Side-chain changes in a minibinder against an anti-sigma factor antagonist

The binder covers a largely helical surface on an anti-sigma factor antagonist from the Bacteroidota/Chlorobiota group, where hydrophobic side chains lie among polar and positively charged ones. It has 91 residues and meets this surface with its first and fourth helices. All structures and binding effects described here are computed, not measured.

Target sequence: MHNPSVMSFSVEPLNAETVVIRVGKALDFRNAAEFKAICQEQVQNGVRNFILDFSETGILDSTGLGAIFSLYRQVSPRNGQVVFASVSRPVQVVVQLTRTYKVFRQFPTVEAAQEALQQT

Starting binder sequence: SEDEADRVYLDALYYIFSGDFERADRILSEAEYLNLPILRELRRYVRRMRERIRRAAGGEEAARLRKAYARDALAALREIREKLERRARRQ

Co-folded model of the target and the binder:
Amino acid sequence: MHNPSVMSFSVEPLNAETVVIRVGKALDFRNAAEFKAICQEQVQNGVRNFILDFSETGILDSTGLGAIFSLYRQVSPRNGQVVFASVSRPVQVVVQLTRTYKVFRQFPTVEAAQEALQQT
Amino acid sequence: SEDEADRVYLDALYYIFSGDFERADRILSEAEYLNLPILRELRRYVRRMRERIRRAAGGEEAARLRKAYARDALAALREIREKLERRARRQ
Repeated sequence: MHNPSVMSFSVEPLNAETVVIRVGKALDFRNAAEFKAICQEQVQNGVRNFILDFSETGILDSTGLGAIFSLYRQVSPRNGQVVFASVSRPVQVVVQLTRTYKVFRQFPTVEAAQEALQQT
Repeated sequence: SEDEADRVYLDALYYIFSGDFERADRILSEAEYLNLPILRELRRYVRRMRERIRRAAGGEEAARLRKAYARDALAALREIREKLERRARRQ
């Protein structure tokens, strides 16, 4: 029995401690709990660095951003990072409104984020 | 200081977005001495949401309200910032 639509977020491991999460079309009240569960599983597996790929993302609401904050609070004590890659215009509006760019570094691409995290 | 104000603001936002208006209120109350317009407006918002949640008919309605208010918090923040921008322009 297969449910091919169970995963609305894709996870791409980069190494033992770092993953890329492709956020897809939206991160909001409808799927924030799923995002948290996926991230918690990765943290349990030893991941502490998260690159959030927003290249396809048109919606980020406060519940979605709250889920990202929850992830940050889980990994920050372990010297982990949550960074944003390919931030779309709608997501940028949210980031600027909330001033969360002070917490979440932004990179133009996933590749740039990968490079920055490897140098640290 | 600016670092302290930023930390208070971001912590308050975290709790607001999580629907934990009690912790948001506590953080903002303890930072009242900073006397910053954005923090005062956030506290007014948080206290209004706490009062509405307190008046809920029961735990199920209270939980529903927390989720709704957390979901609407970006719109509330936008309104707060627009209000502060209007006040700044009059000075």

Each variant is made from the best design so far and compared with it. Mutations always refer to the binder.

The Y14G variant is predicted to bind more strongly than the starting design. Tyr14, on the binder's first helix, lies against target Phe69, Ser70 and Arg73, whereas glycine only grazes Phe69 and Arg73. In exchange, binder Leu10 reaches target Thr100, and binder Asp11 and Tyr15 make new contacts with target Arg73. Removing the ring may let the helix settle more comfortably. Y14G is carried forward.

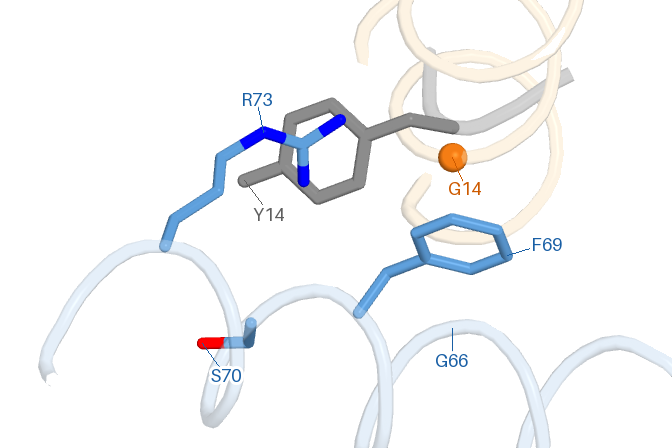
Y14G beside target Gly66, Phe69, Ser70 and Arg73, with the old side chain in gray, the new one in orange and target residues in blue. Here and below, any dashes link polar atoms that lie close in one sampled model; only those that persist from model to model count as bonds in the text.

D6W yields a binder predicted to grip the target much less firmly. Asp6, early in the first helix, forms a salt bridge with target Lys102. Tryptophan rests against target Arg99 and Lys102 but has no charge to pair with either, so the added bulk seems a poor trade for the ion pair. Asp6 stays.

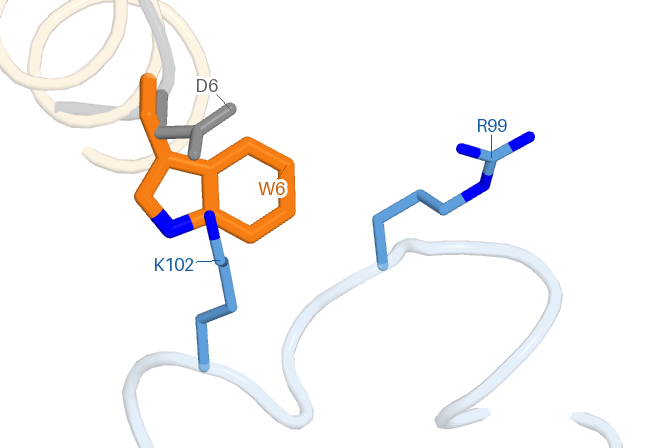
D6W with target Arg99 and Lys102.

After R71K and A73M together, the modelled interface is plausibly less stable. Both sit on the fourth helix. Lysine keeps the arginine's contact with target Phe29 and its backbone hydrogen bond to target Ser62, while methionine, like alanine, only brushes Ser62. On the first helix, binder Asp11 and Tyr15 lose hydrogen bonds to target Arg73. Either mutation could be responsible, and neither is kept.

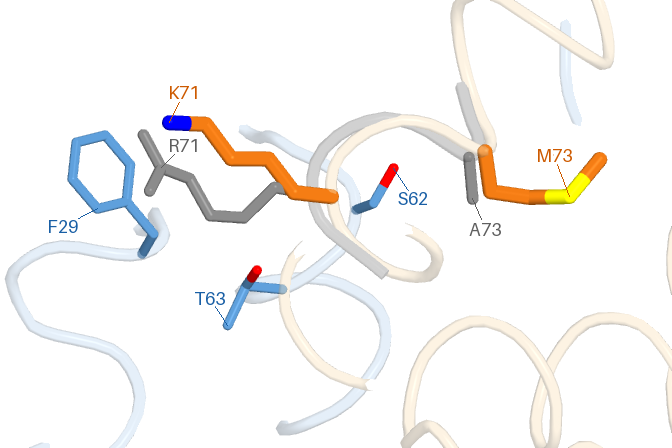
R71K and A73M near target Phe29, Ser62 and Thr63.

With R81H applied, predicted binding is reduced. Arg81, on the binder's fourth helix, hydrogen-bonds to the backbone of target Leu97 and leans on target Arg99 despite their like charges. Histidine makes a hydrogen bond to Arg99 but gives up the one to Leu97. The arginine's reach to that backbone appears to outweigh any repulsion, and it is retained.

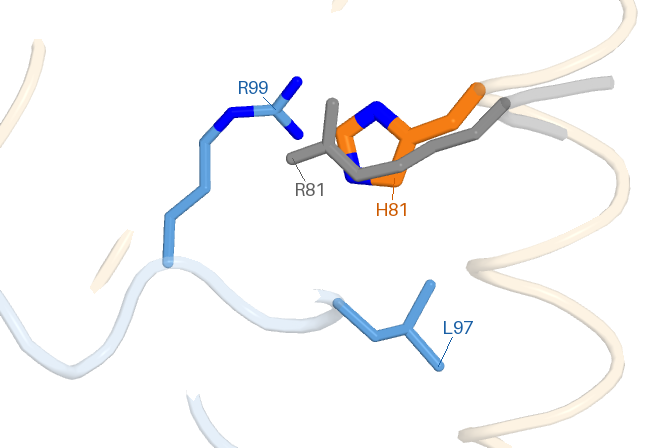
R81H with target Leu97 and Arg99.

The computed effect of L77W on binding is unfavorable. Leucine and tryptophan at this fourth-helix position both contact target Leu97 and Thr98, but with tryptophan, binder Phe17 loses target Phe69 and binder Arg81 no longer rests on target Arg99. The large ring probably disturbs the fit around it without finding new partners. Leu77 remains.

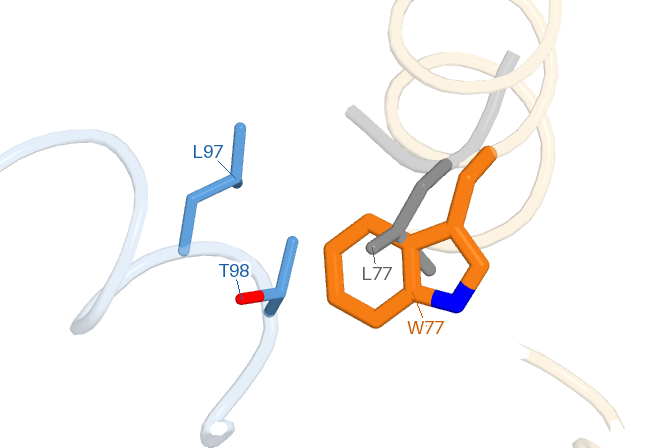
L77W against target Leu97 and Thr98.

Checked in silico, F17Y with R81D looks like a major downgrade. No reliable bound arrangement emerges, so only the old contacts offer clues. Phe17, on the binder's first helix, sits among target Ser62, Leu65, Phe69 and Thr98, where an extra hydroxyl may be hard to accommodate. Aspartate cannot replace the hydrogen bond from binder Arg81 to the backbone of target Leu97. The pair is dropped, with the blame undivided.

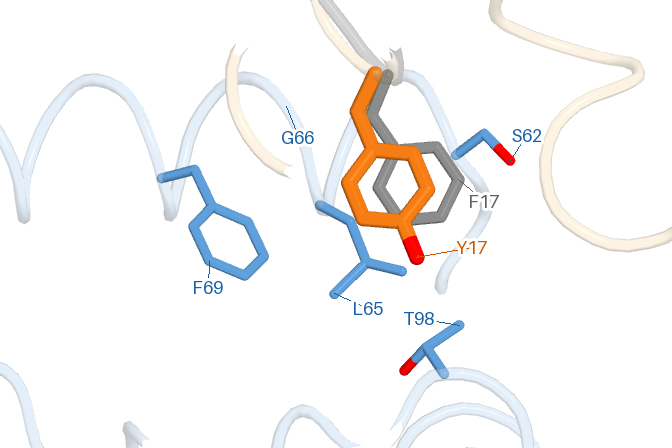
F17Y among target Ser62, Leu65, Gly66, Phe69 and Thr98.

The variant with G14S and L77E is predicted to bind far more weakly than the best design so far. It too cannot be placed on the target with confidence. Serine adds a small polar group near target Phe69 and Arg73, and glutamate puts a charge where leucine meets target Leu97 and Thr98. Burying that charge could be costly, though this variant cannot separate the two effects. Both are discarded.

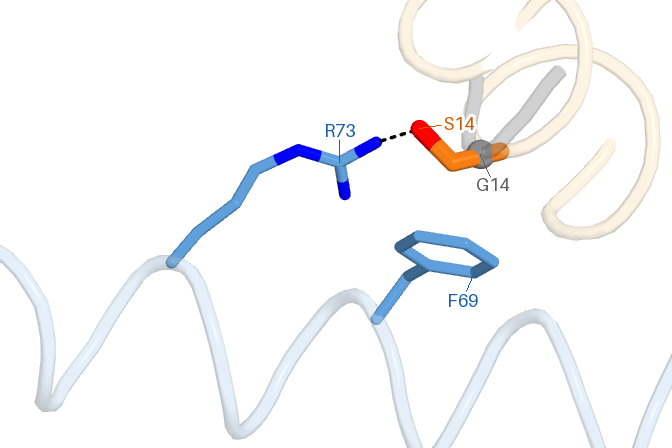
G14S near target Phe69 and Arg73.

G14M with R81I yields a binder expected to hold the target less firmly. Methionine gains contact with target Phe69, and isoleucine touches target Leu97 without the arginine's hydrogen bond. Binder Tyr9 shifts its hydrogen bond from the backbone of target Thr98 to that of Leu97, and binder Asp6 gains a salt bridge with target Arg99. However, binder Asp11 and Tyr15 lose hydrogen bonds to target Arg73. The new contacts apparently fall short of the old, and the pair is set aside.

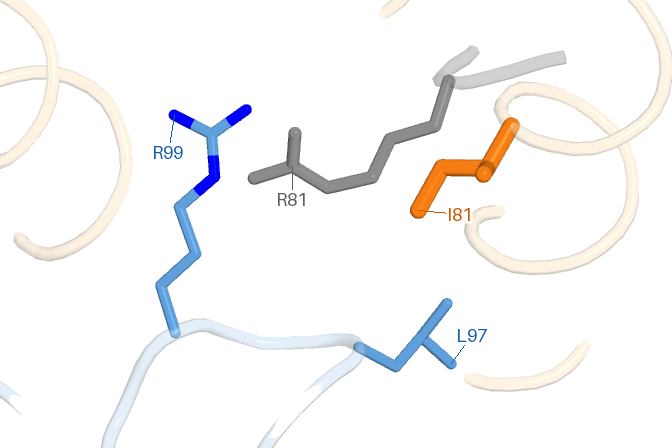
R81I with target Leu97 and Arg99.

The predicted interface after D6G and R81Y is plausibly less stable. Glycine abandons the salt bridge with target Lys102 and only skims target Val103. Tyrosine lies on target Arg99 but lacks the hydrogen bond to target Leu97. Binder Leu10 picks up target Tyr72 and Phe104, while binder Leu13 slips off target Thr98. Either lost polar anchor might account for the decline, and neither mutation goes forward.

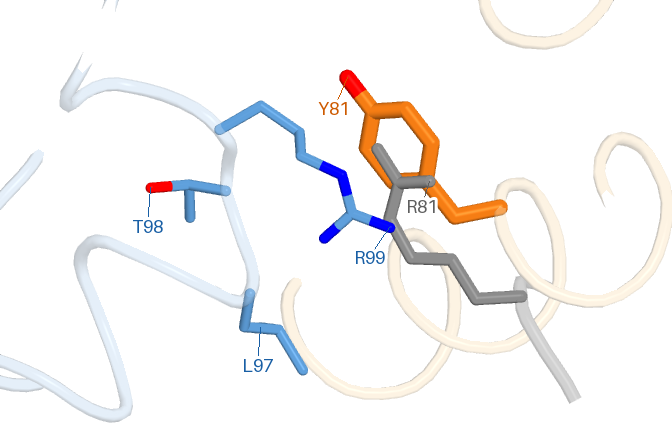
R81Y near target Leu97, Thr98 and Arg99.

With L10F and F17Y applied, computed binding is much reduced. On the first helix, Phe10 keeps the leucine's contacts with target Thr100, Lys102 and Val103 and adds Phe69 and Arg99. Tyr17 keeps target Ser62, Leu65 and Phe69 but exchanges Thr98 for Gly66. Binder Leu13 also loses target Thr98, and binder Tyr15 its hydrogen bond to target Arg73. These contacts alone do not explain so large a drop. The combination is rejected.

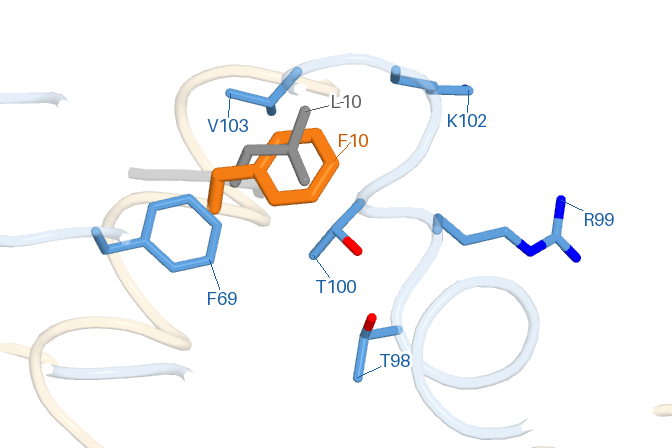
L10F among target Phe69, Thr98, Arg99, Thr100, Lys102 and Val103.

The modelled effect of G14S with R71P is unfavorable. Serine touches target Phe69 and hydrogen-bonds to target Arg73, but binder Asp11 loses its backbone hydrogen bond to that arginine and binder Phe17 loses Phe69. Proline keeps none of binder Arg71's hold on target Phe29 and Ser62, and it may also distort the fourth helix. Their separate effects are unknown, and the best design so far stands.

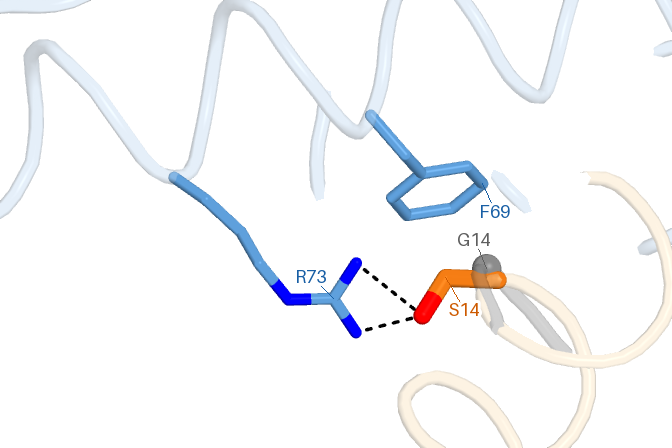
G14S beside target Phe69 and Arg73.

Checked in silico, L10F with R50K looks like an upgrade. Phe10 again extends the leucine's reach to target Phe69 and Arg99, with the same losses at binder Leu13 and Tyr15. Position 50, on the binder's third helix, has no lasting target contact as arginine or lysine. The broader aromatic contact is the likelier source of the gain, although it is not isolated. The comparison also points to F17Y as the trouble in the earlier L10F pairing. Both L10F and R50K are carried forward.

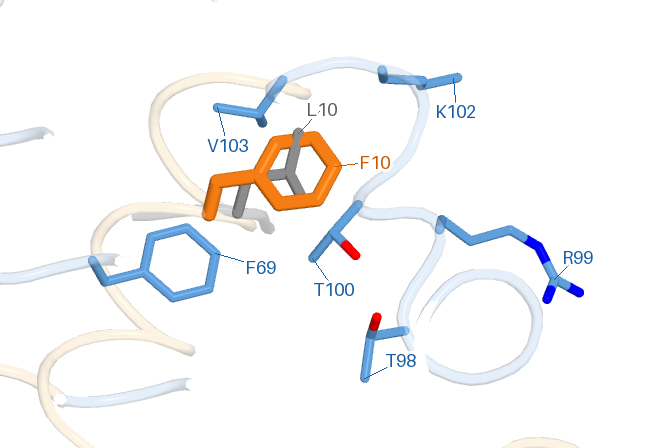
L10F with target Phe69, Thr98, Arg99, Thr100, Lys102 and Val103.

The variant with F10L and L77I is predicted to show weaker binding than the best design so far. Leu10 retains target Phe69, Thr100 and Val103 but releases Arg99 and Lys102. Ile77 loses target Thr98 and hardly reaches Leu97, perhaps because it branches closer to the backbone than leucine does. Binder Leu13 regains target Thr98, but both mutated sites cover less of the target, so Phe10 and Leu77 stay.

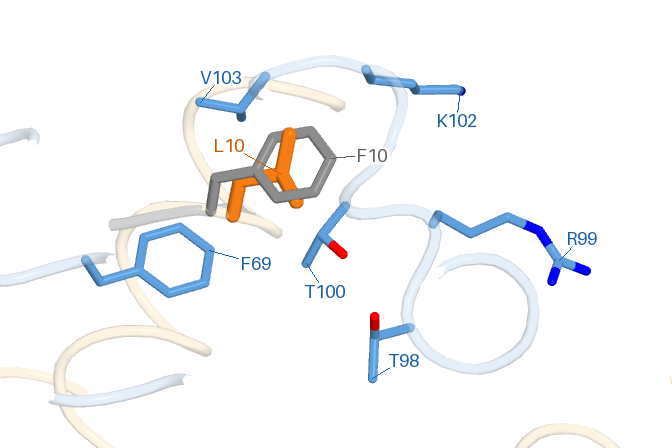
F10L near target Phe69, Thr98, Arg99, Thr100, Lys102 and Val103.

D6Y yields a binder whose predicted grip is far looser. Tyrosine lies against target Lys102 and hydrogen-bonds to it, but the salt bridge is gone. Tryptophan also fared badly here, as did the variant containing glycine, which suggests that the negative charge matters more than simply touching the lysine. Asp6 is kept.

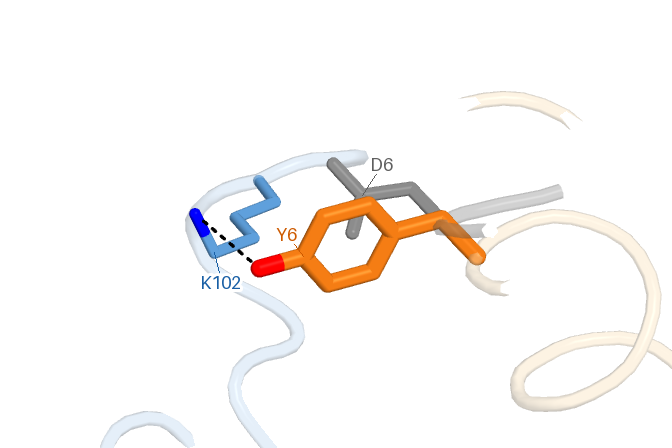
D6Y with target Lys102.

After L13I, the computed interface is plausibly about as stable as before. Leu13, on the binder's first helix, makes only glancing contact with target Thr98. Isoleucine meets target Phe69 instead, while binder Phe17 loses its contact with that ring. One hydrophobic contact seems to stand in for another, and the mutation is not adopted.

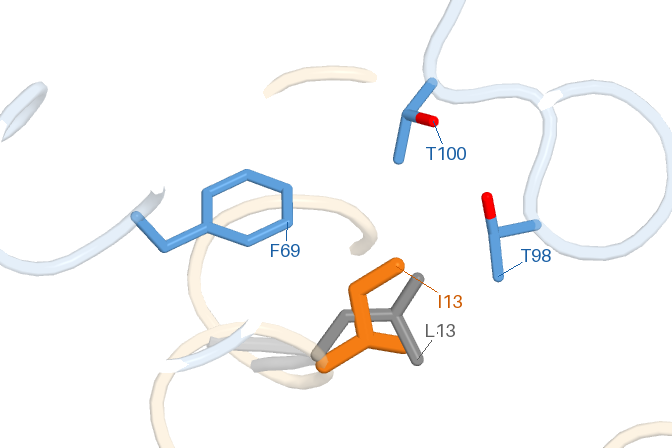
L13I near target Phe69, Thr98 and Thr100.

With A73G applied, predicted binding is enhanced. Ala73, on the binder's fourth helix, is only just in touch with target Ser62, whereas glycine makes a backbone hydrogen bond to it. Removing the methyl group may let the serine approach the helix more closely, which would also fit the decline of the variant with methionine here. A73G is carried forward.

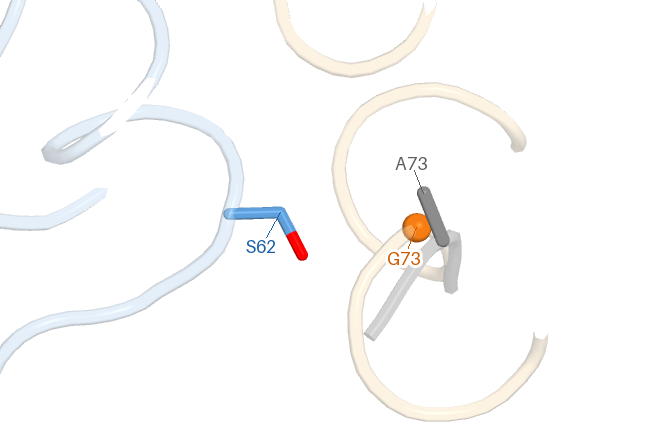
A73G beside target Ser62.

The predicted effect of L74K on binding is strongly unfavorable. Leu74, on the binder's fourth helix, nestles against target Asp61, Ser62, Val94 and Leu97, and its backbone hydrogen-bonds to Ser62. Lysine keeps only Val94 and Leu97, forming no salt bridge with Asp61, and binder Phe17 loses target Phe69. A charged side chain probably suits this hydrophobic spot poorly. Leu74 stays.

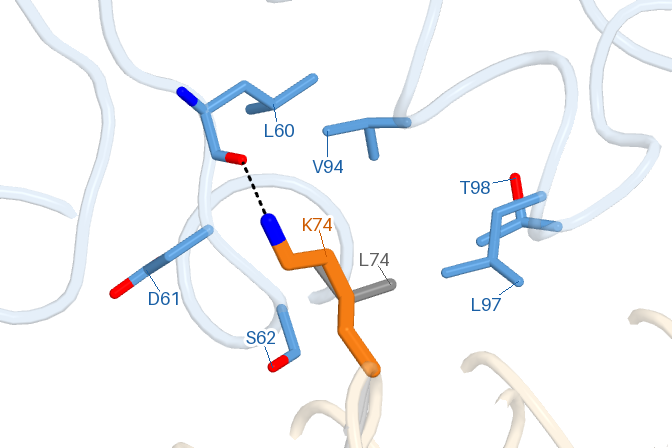
L74K among target Leu60, Asp61, Ser62, Val94, Leu97 and Thr98.

The best design overall carries L10F, Y14G, R50K and A73G. It is predicted to bind far better than the starting design, and its interface is modelled with confidence.

Final binder sequence: SEDEADRVYFDALGYIFSGDFERADRILSEAEYLNLPILRELRRYVRRMKERIRRAAGGEEAARLRKAYARDGLAALREIREKLERRARRQ

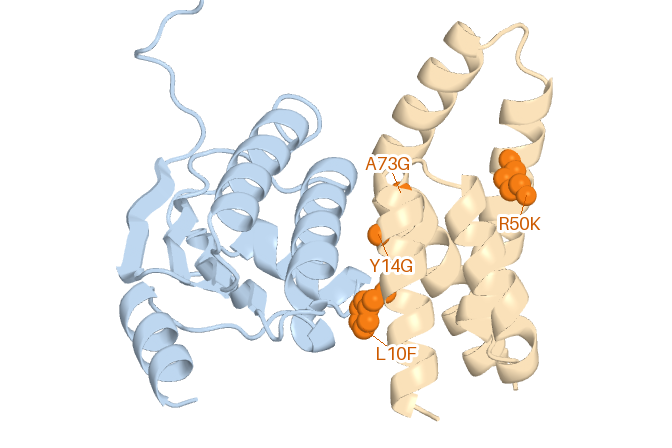
The final complex, with the target in pale blue, the binder in pale orange and the side chains that differ from the start as orange spheres.

For this target, the predictions favor a well-fitted hydrophobic center. Binder Phe17 covers target Leu65 and Phe69, binder Leu74 and Leu77 cover the patch around target Val94, Leu97 and Thr98, and binder Phe10 spans target Phe69 and the stretch from Arg99 to Val103. Glycine is favored at binder position 14, facing target Phe69 and Arg73, and at binder position 73, facing target Ser62.

Around that center, the predictions favor binder Asp6 paired with target Lys102 and binder Arg81 reaching the backbone of target Leu97. Binder Tyr9 and Arg71 also hold target Thr98 and Phe29, respectively, though neither is tested alone. The changes to avoid are aromatics at binder position 6, histidine at 81, lysine at 74 and tryptophan at 77. Tyrosine at 17, glutamate at 77 and proline at 71 also look risky, on evidence from paired mutations only.